# Mutations in a minibinder against a Gilvimarinus leucine-rich repeat protein

The target is a leucine-rich repeat domain-containing protein from Gilvimarinus.

Target sequence: MKTLIRAAALTLIGGCSQYDISVNDNVVYTPKPLLKESSISDENLKTCIEQAIQDRKVTAVSQLTRLQCSHAGVTNLAGLERYFAIAELDLADNQITDISTLGRLGKLTLLHLENNHISDAAPLLSLIKLTDVNLEGNSDVQCRDLQQVKQAVTENNGSILLPEHC

Starting binder sequence: QRTREETLARFGDPKAAGIVLYLEREAAKGKTTYRLSRFDKRTLRRLLESHPDIDPELRRLIERALAQ

A model of the two together, with the target as the first chain:
Amino acid sequence: MKTLIRAAALTLIGGCSQYDISVNDNVVYTPKPLLKESSISDENLKTCIEQAIQDRKVTAVSQLTRLQCSHAGVTNLAGLERYFAIAELDLADNQITDISTLGRLGKLTLLHLENNHISDAAPLLSLIKLTDVNLEGNSDVQCRDLQQVKQAVTENNGSILLPEHC
Amino acid sequence: QRTREETLARFGDPKAAGIVLYLEREAAKGKTTYRLSRFDKRTLRRLLESHPDIDPELRRLIERALAQ
Repeated sequence: MKTLIRAAALTLIGGCSQYDISVNDNVVYTPKPLLKESSISDENLKTCIEQAIQDRKVTAVSQLTRLQCSHAGVTNLAGLERYFAIAELDLADNQITDISTLGRLGKLTLLHLENNHISDAAPLLSLIKLTDVNLEGNSDVQCRDLQQVKQAVTENNGSILLPEHC
Repeated sequence: QRTREETLARFGDPKAAGIVLYLEREAAKGKTTYRLSRFDKRTLRRLLESHPDIDPELRRLIERALAQ
């Protein structure tokens, strides 16, 4: 994704490279380099994050506010807590079992986790801003904590989808 | 029976590759409806726009999935 800078003298030089803005042959603006991902060990999750960084021209951790990583074969969320500003997270149709890391993403409003292998939903109890949640297709999830999650989502005027056994 | 790596090589877009692989596998099972979020649908629309020479059978599958 390209961010267009609109100035009378601005010329975009092709490719995915950053570009400078010059006035009278003096550089007056040098864009920041893209954020380097270095905390994620799951290669599929890392690939999703690197794509999002490139697509949205992310230069700081706080700028990554949305991540789509559905149907990606993700198994391990370790390191995702670095991206504390994520508000919308799509992890649907993966192979995730442990969601303890998600409890640290306190800005989450949309969280899609359908069709994973989650059993312990307790980490979601700390996510007080949730308004759009999907947990369908987690056939072994323990329903005990999900009633409190549902109540919190409802108080936020949101929507939650739970597995049929809940 | 295409792998995720082969699908990624076709498009160079890992979000699209995962969704395409899912669609192809479900269609091979005879399914005609698919689990797609609004984000998945946006990714598929971008894929069609960026790959006008995409395989016609795959294009039809994607278009059917977007129309459901």

All structures and binding outcomes here come from computation rather than experiment.

## Design 1: Phe39Trp

Binder Phe39, in helix 3, becomes tryptophan. The phenylalanine packs against target Gln68, Asp90 and Leu110, and its backbone hydrogen-bonds to Gln68. The predicted outcome for binding is a large improvement, making this design the current lead.

Trp39 keeps the backbone bond and lies across target Arg66, Gln68, Glu88 and Asp90. Its larger ring probably covers this strand surface more fully.

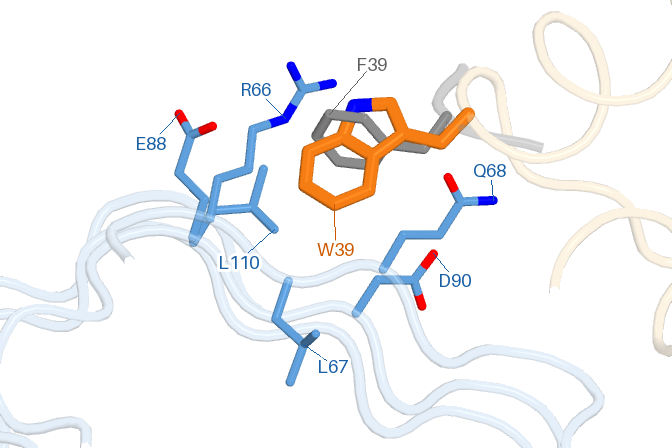
Phe39Trp, with the old side chain in gray, the new one in orange, and target residues including Arg66, Gln68, Glu88 and Asp90 in blue. Dashes in these pictures mark polar contacts in a single prediction; the text goes by what most predictions agree on, which may be fewer bonds.

## Design 2: Arg35Lys

Binder loop residue Arg35 forms a salt bridge with target Asp93, rests against Asn115, and hydrogen-bonds through its backbone to His71. Lysine here, compared with the current lead, produces much looser predicted binding.

The binder can no longer be placed reliably, and the mutation is dropped. Lysine keeps the charge, so arginine's reach and flat guanidinium group may also matter.

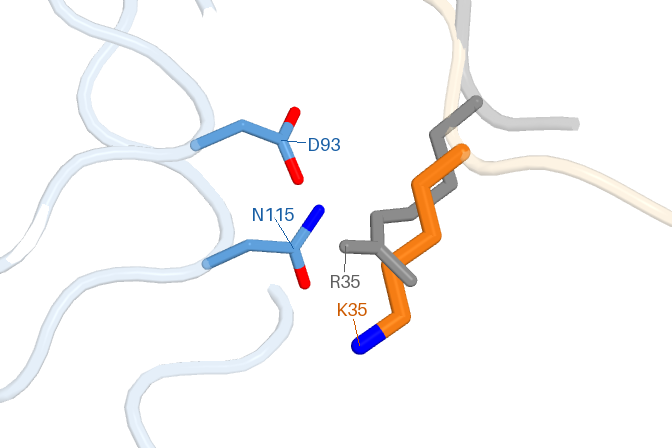
Arg35Lys beside target Asp93 and Asn115.

## Design 3: Asp40Glu

Binder Asp40, in helix 3, hydrogen-bonds to target Gln68, Ser70 and His71, close to the like-charged Asp90. Mutation to glutamate seems to hurt modelled binding severely and is not kept.

No dependable binding mode emerges. The extra methylene may push the carboxylate past its partners or toward target Asp90.

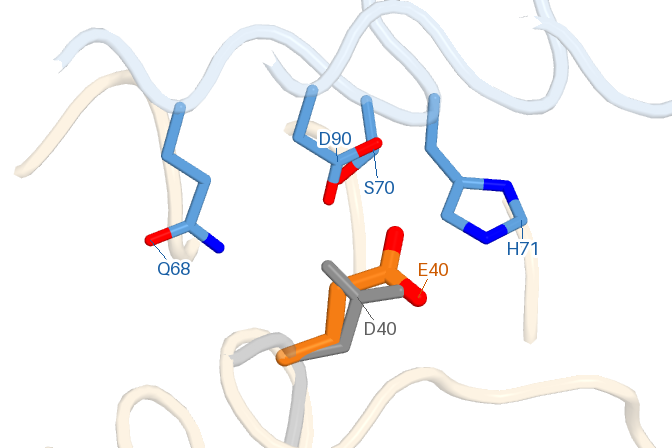
Asp40Glu laid onto the earlier pose, with target Gln68, Ser70, His71 and Asp90.

## Design 4: Trp39Asn

Asparagine replaces binder Trp39, which covers target Arg66, Gln68, Glu88 and Asp90. The outcome is a steep decline in predicted binding, so tryptophan stays.

The binder's position becomes uncertain. A small amide presumably cannot supply the indole's broad packing surface.

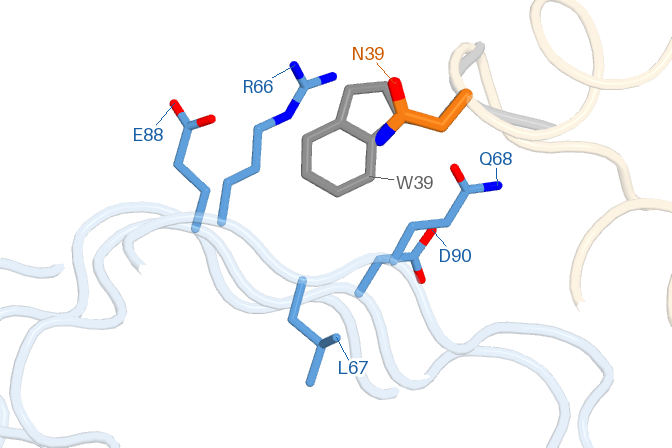
Trp39Asn laid onto the earlier pose, with target Arg66, Gln68, Glu88 and Asp90.

## Design 5: Tyr22Asn

Binder Tyr22, in helix 2, lies against target His71. Substituting asparagine gives far weaker computed binding than the current lead, which stands.

The modelled complex is too uncertain to assign contacts. The likely loss is aromatic packing against the histidine ring.

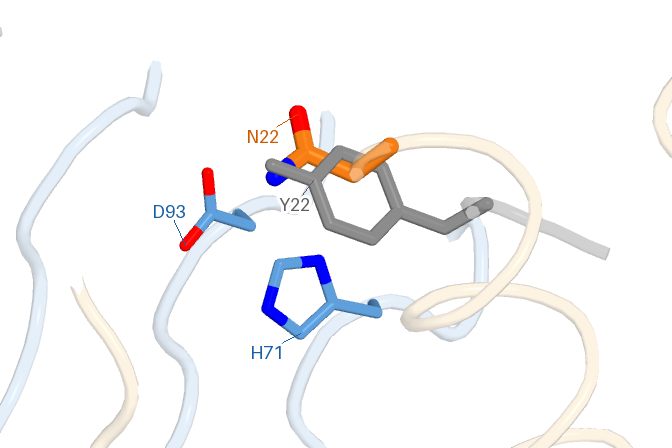
Tyr22Asn near target His71 and Asp93.

## Design 6: Arg38Asn

Binder Arg38, in helix 3, forms a salt bridge with target Asp132 in the starting design but only grazes Leu110 in the current lead. Asparagine here appears to harm predicted binding greatly and is discarded.

Asn38 makes no consistent contact with the target. Losing so light a touch does not explain the size of the decline.

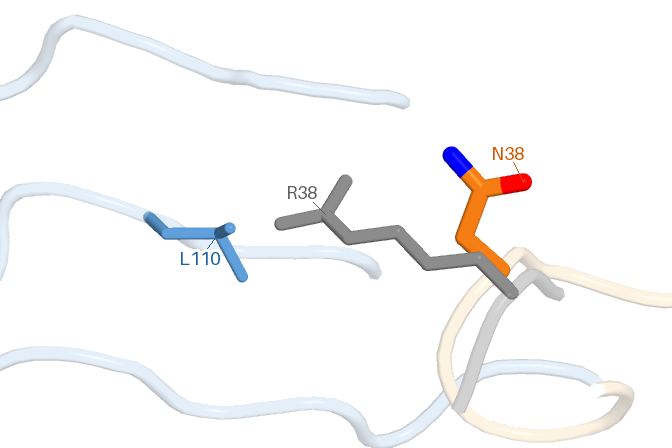
Arg38Asn near target Leu110.

## Design 7: Arg35Tyr

Tyrosine replaces binder Arg35, the partner of target His71, Asp93 and Asn115. The expected result for binding is a large decline, and arginine is retained.

The binder finds no well-defined placement. Tyrosine offers a flat surface but no positive charge, which probably leaves target Asp93 unpaired.

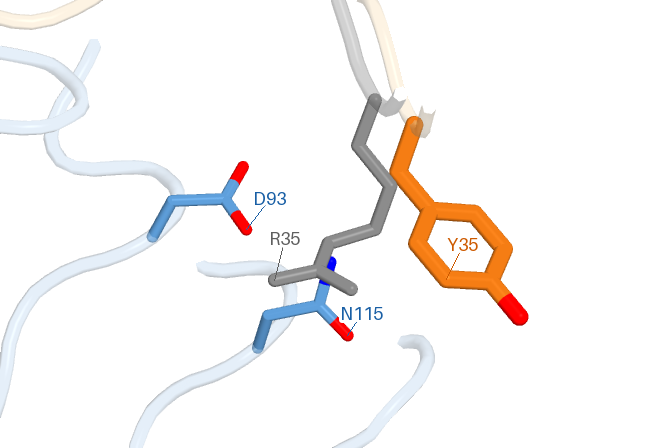
Arg35Tyr beside target Asp93 and Asn115.

## Design 8: Gly18Arg

Binder Gly18, in helix 2, makes only marginal contact with target His71. Arginine here produces tighter predicted binding than the current lead and is carried forward with Trp39.

Arg18 hydrogen-bonds to the backbone of target Gln68 and Ser70 and packs against Cys69, His71 and Ala72. Elsewhere, binder Arg4 loses its packing against target Ala72, as does binder Pro14 against target Thr47. Filling the space left by glycine apparently outweighs these losses.

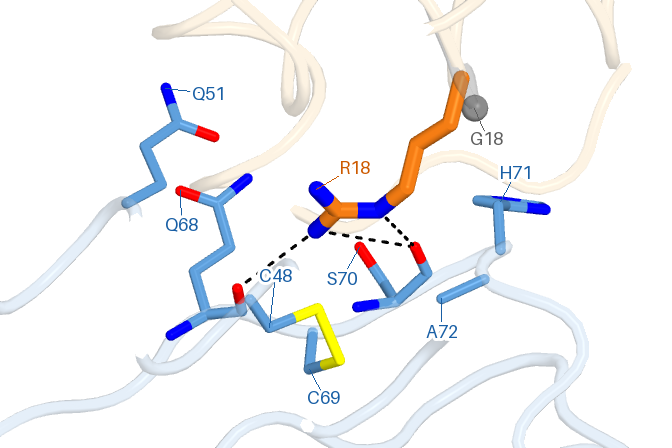
Gly18Arg among target Gln68, Cys69, Ser70, His71 and Ala72.

## Design 9: Lys15His and Arg35Lys

Binder Lys15, in helix 2, forms a salt bridge with target Asp55, packs against Gln51 and Gln68, and hydrogen-bonds through its backbone to Gln51. Binder Arg35 pairs with target Asp93. Together, Lys15His and Arg35Lys seem to hurt modelled binding badly, and neither is kept.

No reliable complex results. Histidine likely weakens the attraction to target Asp55, but Arg35Lys is already damaging alone, so histidine's share is unknown.

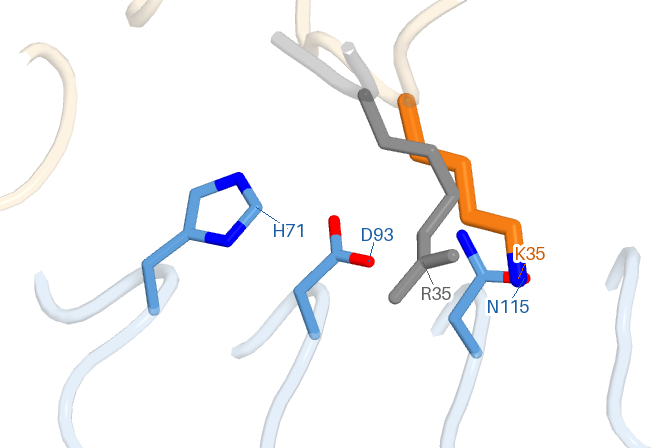
Arg35Lys with target His71, Asp93 and Asn115.

## Design 10: Arg18Glu and Asp40Asn

The binder receives Arg18Glu and Asp40Asn. Arg18 contacts the target stretch from Gln68 to Ala72, where binder Asp40 also makes its hydrogen bonds. The outcome is a sharp fall in predicted binding, leaving the current lead unchanged.

The new contacts are unresolved. Glutamate cannot donate hydrogen bonds to backbone carbonyls as arginine can, and asparagine swaps an acceptor for a donor; either could be responsible.

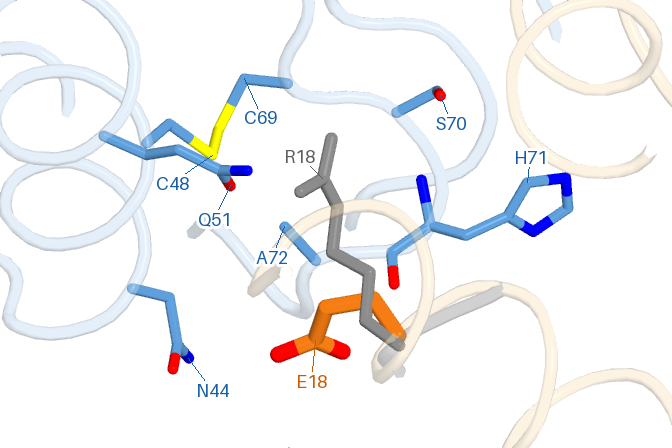
Arg18Glu laid onto the earlier pose, with target Cys69, Ser70, His71 and Ala72.

## Design 11: Lys15Met and Ile19Asn

Binder Lys15 pairs with target Asp55, while binder Ile19, also in helix 2, brushes target Gln68. Relative to the current lead, Lys15Met with Ile19Asn gives much looser computed binding and is set aside.

The binder has no clear docking position. Methionine removes the charge and asparagine may disturb helix 2, but their effects cannot be separated.

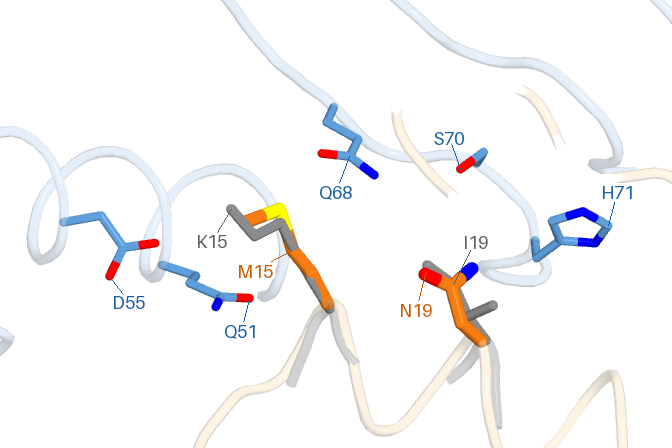
Lys15Met and Ile19Asn laid onto the earlier pose, with target Gln51, Asp55 and Gln68.

## Design 12: Tyr22Thr

Threonine replaces binder Tyr22, which rests on target His71. The mutation appears to weaken predicted binding considerably, so tyrosine stays.

As with asparagine, the binding mode is uncertain. Both results suggest that a short polar side chain cannot stand in for the ring.

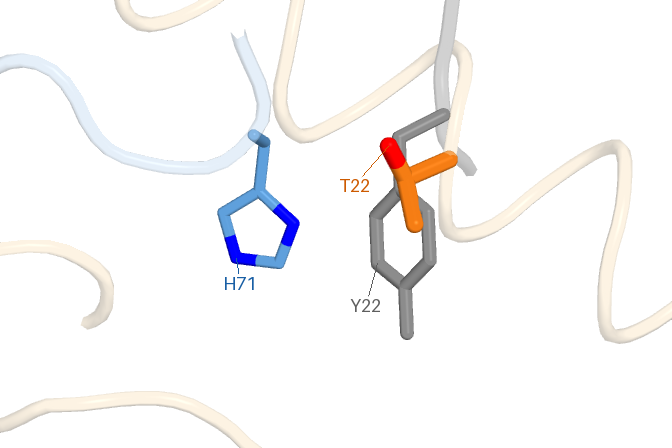
Tyr22Thr beside target His71.

## Design 13: Trp39Tyr

Binder Trp39, which spans target Arg66, Gln68, Glu88, Asp90 and Leu110, becomes tyrosine. The modelled outcome for binding is a large decline, and the current lead holds.

The binder shifts, placing Tyr39 against target His112, Asn134 and Leu161. Binder Asp13 and Lys15 lose their contacts with target Gln51, and binder Asp40 approaches the like charge of target Asp93. Aromatic character alone seems insufficient; the indole's size and shape may hold the binder in register.

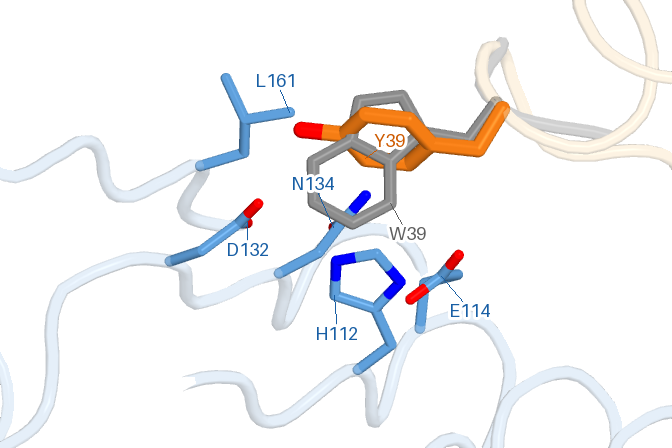
Trp39Tyr with the old binder laid onto the new pose, near target His112, Asn134 and Leu161.

## Design 14: Thr7Glu and Arg18Phe

Binder Thr7, in helix 1, has no persistent target contact, whereas Arg18 lies along target Gln68 to Ala72. Thr7Glu with Arg18Phe produces tighter predicted binding than the current lead, and both are carried forward.

Glu7 likewise has no stable partner. Phe18 packs against target Asn44, Thr47, Cys48 and Ala72, and binder Pro14 regains target Thr47. Ring packing against the target helix plausibly compensates for arginine's hydrogen bonds, although neither mutation is tested alone.

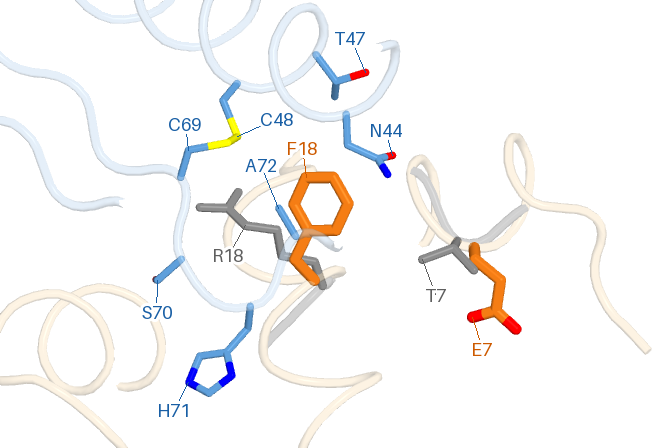
Arg18Phe and Thr7Glu, with target Asn44, Thr47, Cys48 and Ala72.

## Design 15: Lys15Asp and Arg35Lys

Binder Lys15 and Arg35 form salt bridges with target Asp55 and Asp93, respectively. Combining Lys15Asp with Arg35Lys seems very harmful to computed binding, and both are dropped.

The binder cannot be positioned with confidence. Aspartate may repel target Asp55, though Arg35Lys could account for the decline by itself.

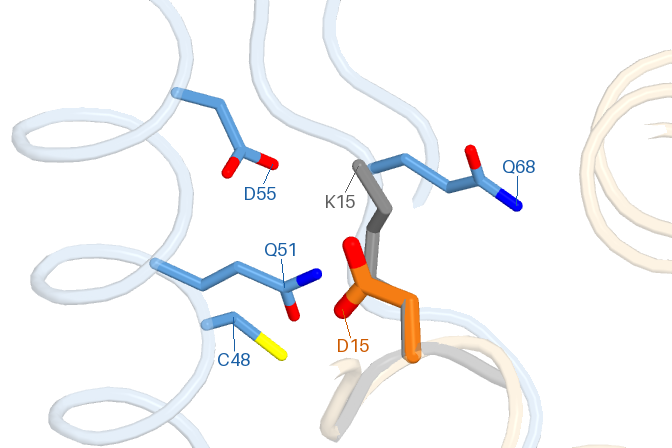
Lys15Asp laid onto the earlier pose, with target Gln51, Asp55 and Gln68.

## Design 16: Arg35Ala

Binder Arg35, whose side chain meets target Asp93 and Asn115, is shortened to alanine. The outcome is a major loss of predicted binding, so arginine remains.

No trustworthy arrangement is found. Taken with lysine and tyrosine, alanine suggests that this site needs both arginine's charge and its shape.

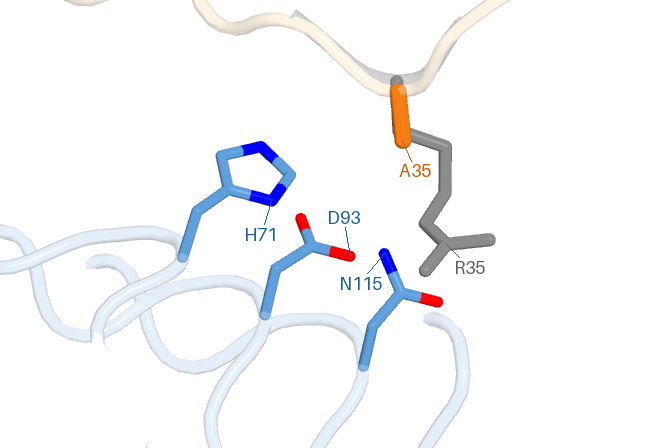
Arg35Ala laid onto the earlier pose, with target His71, Asp93 and Asn115.

## Design 17: Lys15Gly and Ile19Leu

Binder Lys15 engages target Gln51, Asp55 and Gln68, and binder Ile19 skims target Gln68 and His71. Against the current lead, Lys15Gly with Ile19Leu gives far looser modelled binding and is not adopted.

The interface is poorly defined. Glycine removes the salt bridge and may loosen the helix, but a contribution from leucine cannot be excluded.

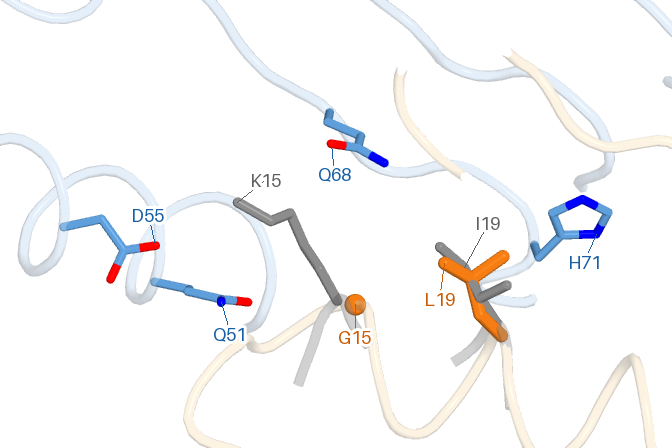
Lys15Gly and Ile19Leu laid onto the earlier pose, with target Gln51, Asp55, Gln68 and His71.

## Design 18: Trp39Leu and Asp40His

Binder Trp39 covers the target's strands, and neighboring Asp40 hydrogen-bonds to target Gln68, Ser70 and His71. Trp39Leu with Asp40His appears to hurt predicted binding heavily, and neither is retained.

No convincing placement emerges. Leucine offers less surface and histidine may not fit the hydrogen-bond network, so either or both could contribute.

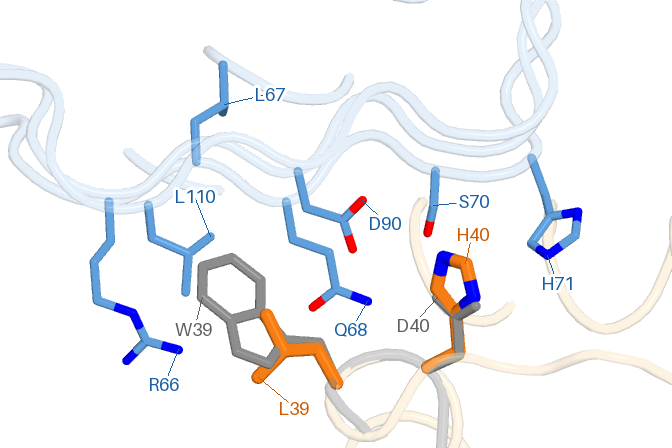
Trp39Leu and Asp40His laid onto the earlier pose, with target Arg66, Gln68, Ser70, His71 and Asp90.

## Design 19: Asp13Leu

Leucine replaces binder Asp13, a loop residue that hydrogen-bonds to target Gln51. The predicted outcome for binding is a large decline, and the current lead stands.

Leu13 only grazes target Gln51, and its side chain cannot hydrogen-bond. Aspartate may also cap the start of binder helix 2, a role leucine fills poorly.

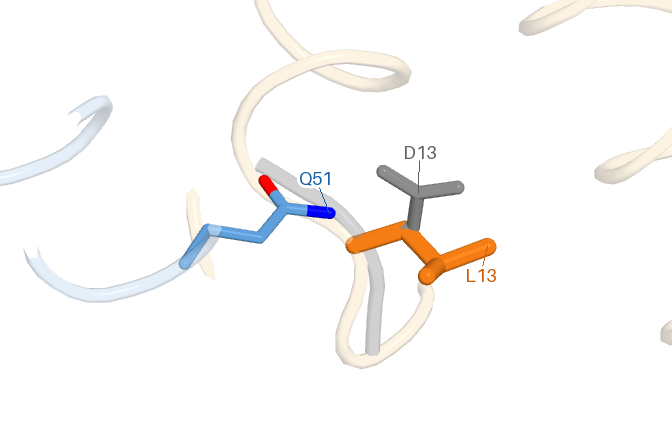
Asp13Leu beside target Gln51.

## Final design: Thr7Glu, Gly18Phe and Phe39Trp

Design 14 is the best overall, with a confidently modelled interface and far better predicted binding than the starting binder.

Final binder sequence: QRTREEELARFGDPKAAFIVLYLEREAAKGKTTYRLSRWDKRTLRRLLESHPDIDPELRRLIERALAQ

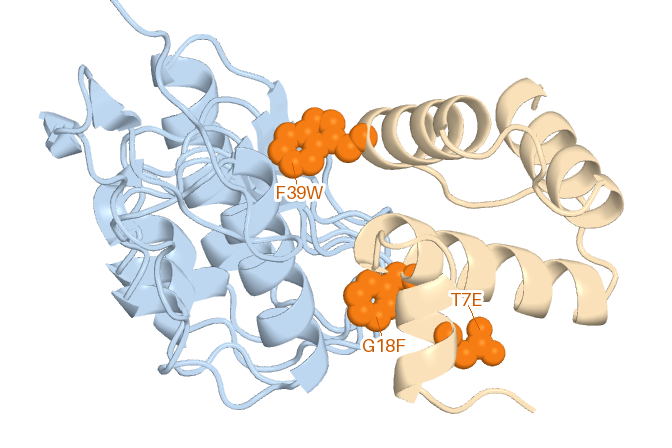
The final complex, with the target in pale blue, the binder in pale orange, and the Thr7Glu, Gly18Phe and Phe39Trp side chains as orange spheres.

## What this target wants from a binder

The predictions favor large packing residues in the binder: tryptophan at position 39 over the target's strands, tyrosine at 22 against target His71, and a substantial side chain at 18. There, arginine improves on glycine, and phenylalanine does better still when accompanied by Glu7.

They also favor closely matched polar partners: binder Arg35 with target Asp93, binder Asp40 with target Gln68, Ser70 and His71, and binder Asp13 with target Gln51. Binder Lys15 opposite target Asp55 appears worth keeping, although it is only mutated alongside other residues. Binder Arg38 is preferred to asparagine for reasons the contacts leave unclear.

The changes to avoid are smaller side chains at binder positions 22 and 39 and the removal of these polar partners. Even the conservative mutations Arg35Lys, Asp40Glu and Trp39Tyr are predicted to weaken binding greatly.